# Swapping antibody residues against a COX assembly mitochondrial protein

The target was the COX assembly mitochondrial protein from Cyanidiococcus yangmingshanensis.

Target sequence: MATGAPAPDSELDPELDPELTNLAELQVIERMRKAAFAKCEEQVQAYVACTRERTVSVIWACRSLLHSLNECVRQYTGAEDHRLHRIEYAKDHPSAVKSWNRASEPQTRP

Starting antibody Fv, numbered sequentially along each chain: VH: QVQLVESGGGVVQPGRSLRLSCAASGFIFGDYGMHWVRQAPGKGLEWVAVIYDGFSYKSYIESVKGRFTISRDNSKNTLYLQMNSLRVEDTAVYYCALGSIEDLSGLSNWGQGTLVTVSS VL: DVVMTQSPLSLAVTLGQPASISCRSTQSLLFEDGNNYLNWFQQRPGQSPRRLIYKVSNRASGVPDRFSGSESGTDFTLKISRVEAEDVGLYYCMQNLDTPLTFGQGTKVEIK

All structures and binding outcomes here were computed, not measured.

## 1. Heavy D31Y, heavy K58H and light Y37V

With heavy D31Y, heavy K58H and light Y37V, predicted binding ended up worse than for the starting design. Heavy D31 had formed a salt bridge with target R33, despite sitting near the like charge of target E30. Light Y37 had packed against target L23, while heavy K58 only grazed target T108.

The mutant could not be placed reliably on the target, so its contacts were unknown. Losing the salt bridge or the aromatic ring could have mattered. The start remained the working design.

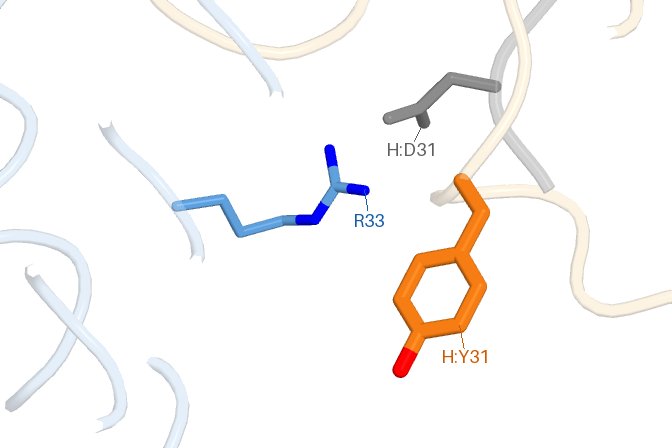
Heavy D31Y beside target R33, with the old side chain gray, the new one orange and the target blue. Only one of the repeated predictions is pictured each time, with dashes for its possible hydrogen bonds; a bond that most other predictions lack is treated as absent in the text.

## 2. Heavy F55D, light F31W and light D98E

Heavy F55D, light F31W and light D98E together probably impaired binding, according to the prediction. Heavy F55 had rested against target I29, M32 and R33, and light F31 against target L23, A24 and Q27. Light D98 had touched target T21 and made a salt bridge with target K98.

No dependable pose emerged, and the swaps were dropped. Putting a carboxylate against hydrophobic side chains was one plausible cost, but the larger ring or longer acid could also have fitted poorly.

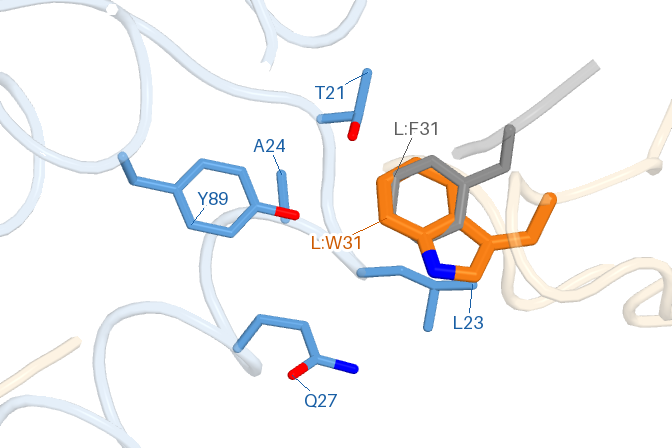
Light F31W with target T21, L23, A24, Q27 and Y89.

## 3. Heavy Y52L

Following heavy Y52L, the antibody was predicted to bind more weakly. This CDR-H2 tyrosine had packed against target L26, and the leucine mutant had no trustworthy placement. Since leucine is also hydrophobic, the result suggested that the ring's shape, reach or hydroxyl mattered. Tyrosine stayed.

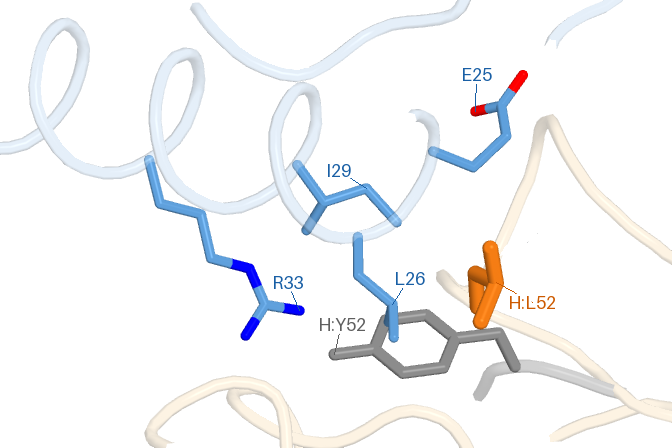
Heavy Y52L near target E25, L26, I29 and R33.

## 4. Heavy D31S, heavy Y52H and light L101S

Introduced into the working design, heavy D31S, heavy Y52H and light L101S produced a loss in computed binding. Heavy D31 had paired with target R33, heavy Y52 had lain against target L26, and light L101 had just brushed target N22.

The new geometry was too uncertain to read. A second loss involving heavy Y52 fitted a preference for tyrosine, although either serine might have contributed. None of the swaps was kept.

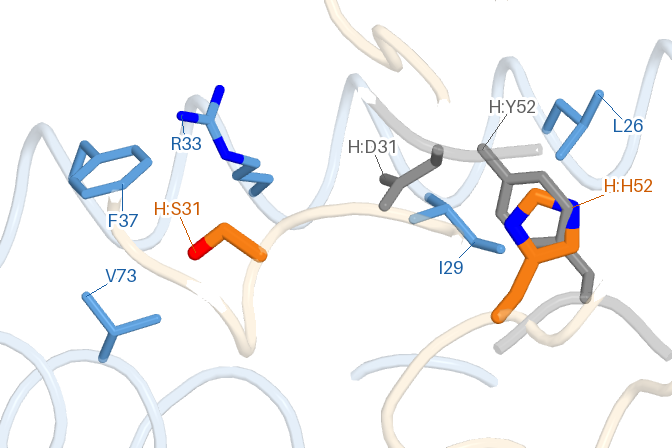
Heavy Y52H and D31S with target L26, I29, R33, F37 and V73.

## 5. Light L97Y

Predicted binding strength for the light L97Y mutant seemed higher than for the working design. In CDR-L3, the leucine had packed against target L23 and made backbone-to-backbone hydrogen bonds with target N22 and L23. Tyrosine kept both interactions with L23 but lost the bond to N22. Packing also disappeared between heavy L104 and target L23, and between light E32 and target Y89.

A broad ring may cover a leucine better, but the contacts themselves did not explain the gain. Light Y97 joined the working design.

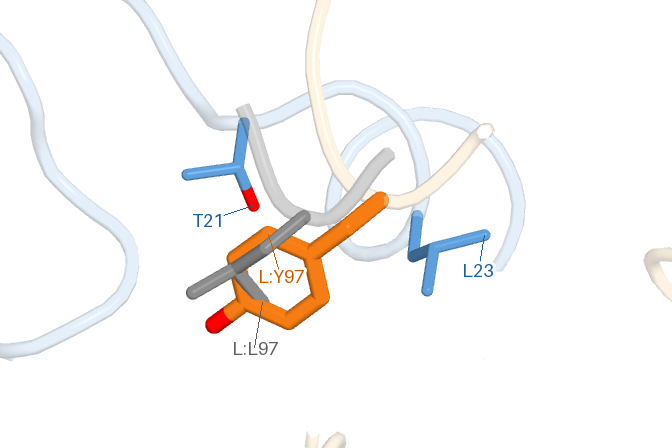
Light L97Y beside target T21 and L23.

## 6. Heavy K58Q, light Y97L and light D98Q

The swaps were heavy K58Q, light Y97L and light D98Q, and the modelled hold on the target became far looser. Heavy K58 had only skimmed target P110, while light Y97 had sat against target L23. Light D98 had packed against target T21 and K98, hydrogen-bonded to the backbone of target N22 and formed the K98 salt bridge.

The mutant gave no credible pose and was discarded. Undoing the tyrosine swap while removing a charge pair could have compounded the damage.

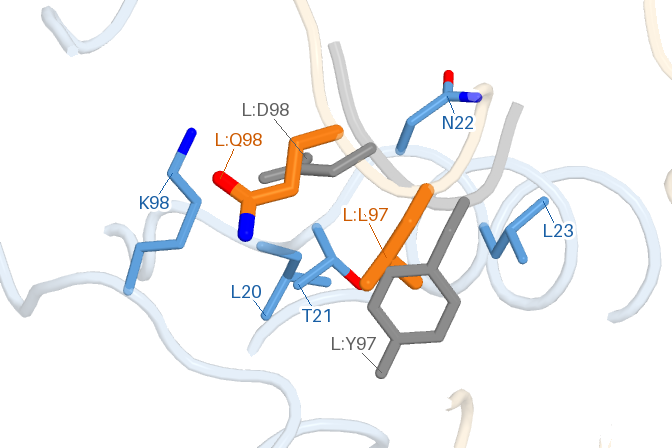
Light Y97L and D98Q with target L20, T21, N22, L23 and K98.

## 7. Heavy L104M

As for heavy L104M, the antibody ended up binding better in the prediction. The CDR-H3 leucine had contacted only target L26 in the working design, whereas methionine reached target L23, L26 and Q27. Heavy I101 also regained its packing against target L26.

Methionine's longer, unbranched side chain probably followed this face of the helix more easily. The swap was carried forward.

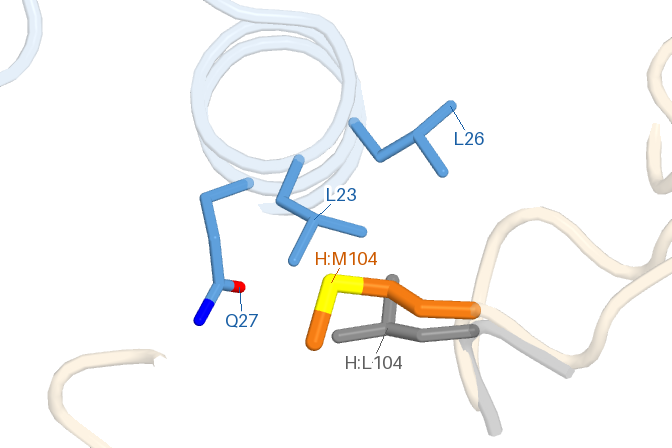
Heavy L104M with target L23, L26 and Q27.

## 8. Light Y97L

Light Y97L on its own probably impaired binding, as modelled. Leucine retained the packing and backbone hydrogen bond with target L23, and even restored the backbone bond to target N22.

Tyrosine had now been favored in both directions, for reasons the contacts left unclear. An additional hydrogen bond was evidently no guarantee of improvement, and light Y97 stayed.

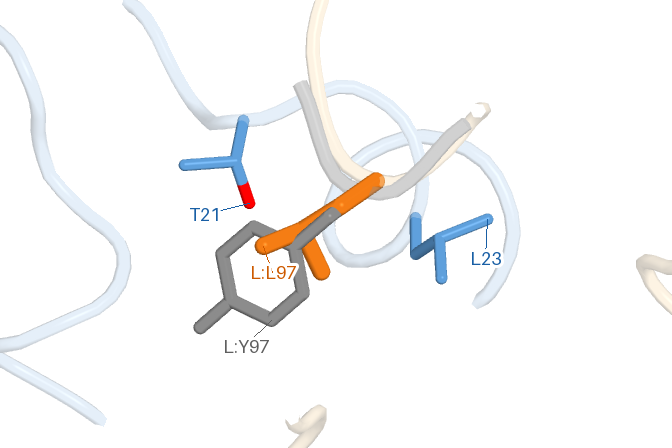
Light Y97L beside target T21 and L23.

## 9. Heavy K58Y

Following heavy K58Y, the antibody was expected to bind about as strongly as before. Lysine had grazed target P110, and tyrosine made similarly marginal contact with target T108. Nearby, heavy S56 picked up packing against target A79.

This CDR-H2 position seemed too peripheral for its side chain to matter much. The working design kept lysine.

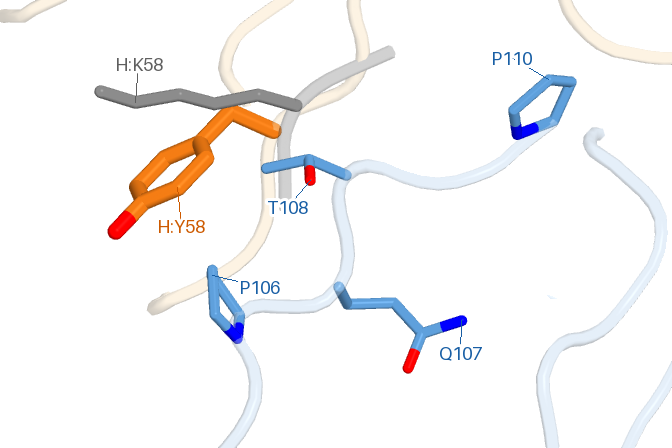
Heavy K58Y near target P106, Q107, T108 and P110.

## 10. Heavy G30N, S59Y and E102W

Added to the working design, heavy G30N, S59Y and E102W produced a predicted loss in binding. Heavy N30 preserved the glycine's backbone hydrogen bond to target R33 and added a bond to target N70. Heavy position 59 made no consistent contact with either side chain. Heavy W102 packed against target E30, as the glutamate had.

Adding a hydrogen bond and removing an acid beside another acid would ordinarily look helpful, so these contacts did not account for the loss. All three swaps were left behind.

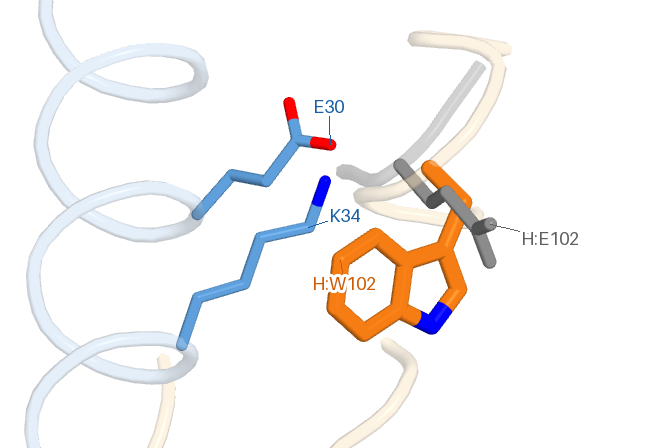
Heavy E102W with target E30 and K34.

## 11. Heavy Y52R, Y57F and I101F

Computed binding strength for the mutant with heavy Y52R, Y57F and I101F seemed far lower than for the working design. Heavy Y52 had hydrogen-bonded to target N22 and, along with heavy I101, covered target L26 and I29. Heavy Y57 had leaned on target E25.

The complex could not be modelled with confidence, and the set was rejected. A charge and a bulkier ring may have disrupted the same hydrophobic patch. That would fit the earlier losses involving heavy Y52, though no swap was isolated here.

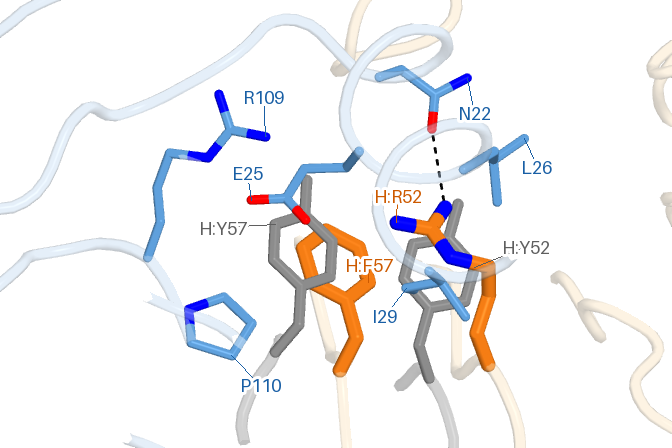
Heavy Y52R and Y57F with target N22, E25, L26, I29, R109 and P110.

## 12. Light Y37V

The swap was light Y37V alone, and the predicted grip on the target became much looser. The CDR-L1 tyrosine had packed against target L23, and the valine mutant yielded no reliable arrangement.

Valine was probably too short to replace the ring there. This also made it a plausible contributor to the first mutant's loss. The working design was unchanged.

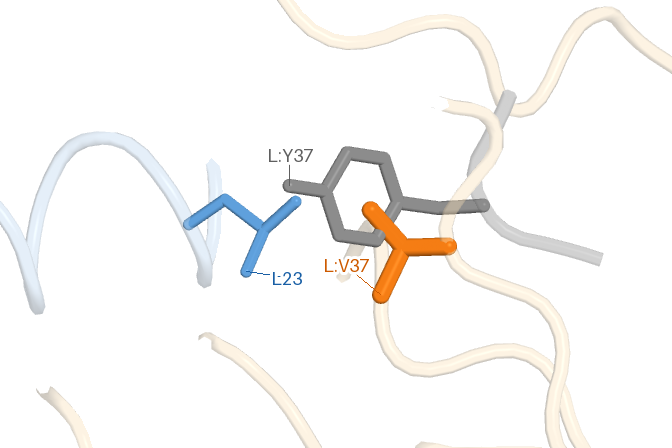
Light Y37V beside target L23.

## 13. Heavy Y57R

With heavy Y57R, modelled binding ended up better. Tyrosine had packed against target E25, whereas arginine formed a salt bridge with target D17 and lay against target R86. Other CDR-H2 residues gained contacts too: heavy Y52 packed against target E25, heavy D53 hydrogen-bonded to target H82, and heavy F55 met target G78. Light D98 lost its bond to the backbone of target N22.

A long, positive side chain appeared to suit this largely acidic stretch and may have helped the loop settle. Heavy R57 was kept.

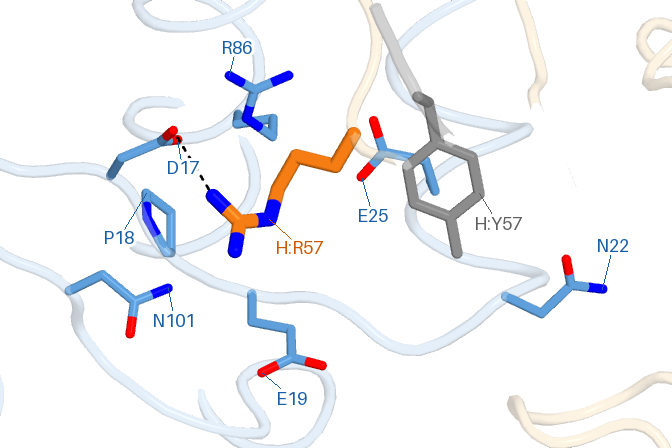
Heavy Y57R with target D17, P18, E19, N22, E25, R86 and N101.

## 14. Heavy K58R, heavy M104K and light Y37W

Heavy K58R, heavy M104K and light Y37W together probably improved binding, by the prediction. Heavy position 58 had no stable target contact before or after. Heavy K104 preserved methionine's packing against target L23, L26 and Q27 and added a hydrogen bond to Q27. Light W37 covered target L23, as tyrosine had. Elsewhere, heavy S56 gained packing and a hydrogen bond with target E25, and light F31 picked up contact with target A24.

Lysine plausibly supplied a methionine-like stalk with a polar tip, while tryptophan maintained a large aromatic face. No individual swap could be credited, and all three were carried forward.

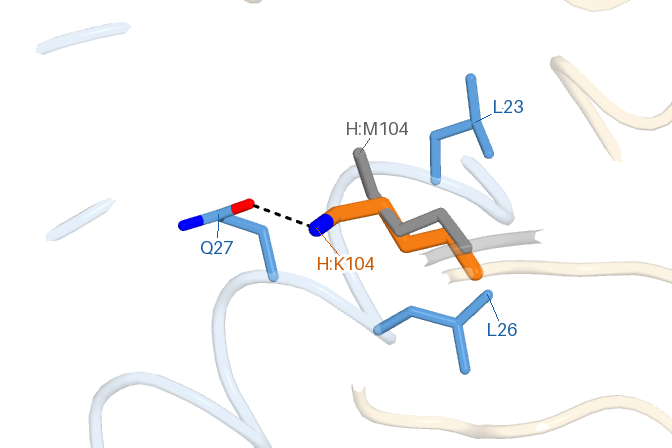
Heavy M104K with target L23, L26 and Q27.

## The final design and what the target favored

Mutant 14 was the best overall, with a confidently modelled interface and far better predicted binding than the start. It carried heavy Y57R, K58R and L104K, plus light Y37W and L97Y.

Final sequence: VH: QVQLVESGGGVVQPGRSLRLSCAASGFIFGDYGMHWVRQAPGKGLEWVAVIYDGFSRRSYIESVKGRFTISRDNSKNTLYLQMNSLRVEDTAVYYCALGSIEDKSGLSNWGQGTLVTVSS VL: DVVMTQSPLSLAVTLGQPASISCRSTQSLLFEDGNNWLNWFQQRPGQSPRRLIYKVSNRASGVPDRFSGSESGTDFTLKISRVEAEDVGLYYCMQNYDTPLTFGQGTKVEIK

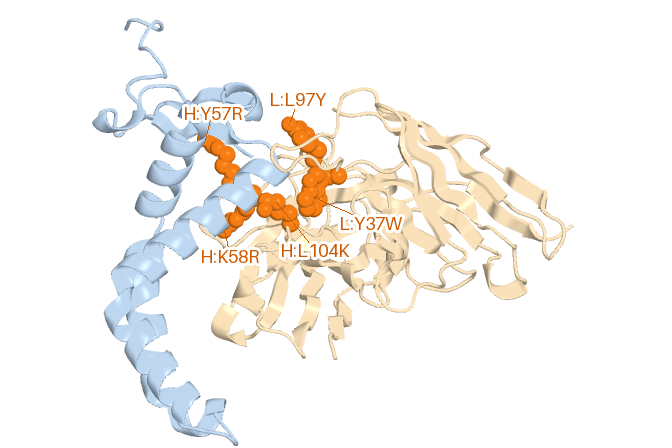
The whole final complex, with the target pale blue, the binder pale orange and side chains that differ from the start as orange spheres.

The predictions favored covering the hydrophobic helix face formed by target L23, L26 and I29. Around L23, that meant tyrosine at light 97 and a large aromatic at light 37, alongside light F31. Heavy Y52 and I101 covered L26 and I29. At heavy 104, a long, flexible side chain was preferred: methionine helped alone, and lysine belonged to the best combination.

Around that core, the predictions favored arginine at heavy 57, within reach of target D17. The final model also paired light D98 with target K98 and light E32 with target R31, and placed heavy D53 and F55 against target H82, although none of these four binder residues was tested alone. Heavy 58 appeared tolerant.

The clearest swaps to avoid were valine at light 37, leucine at heavy 52 and a return to leucine at light 97. Charged residues at heavy 52 or 55 and replacements for light D98 also looked unfavorable, but that evidence came only from combined swaps.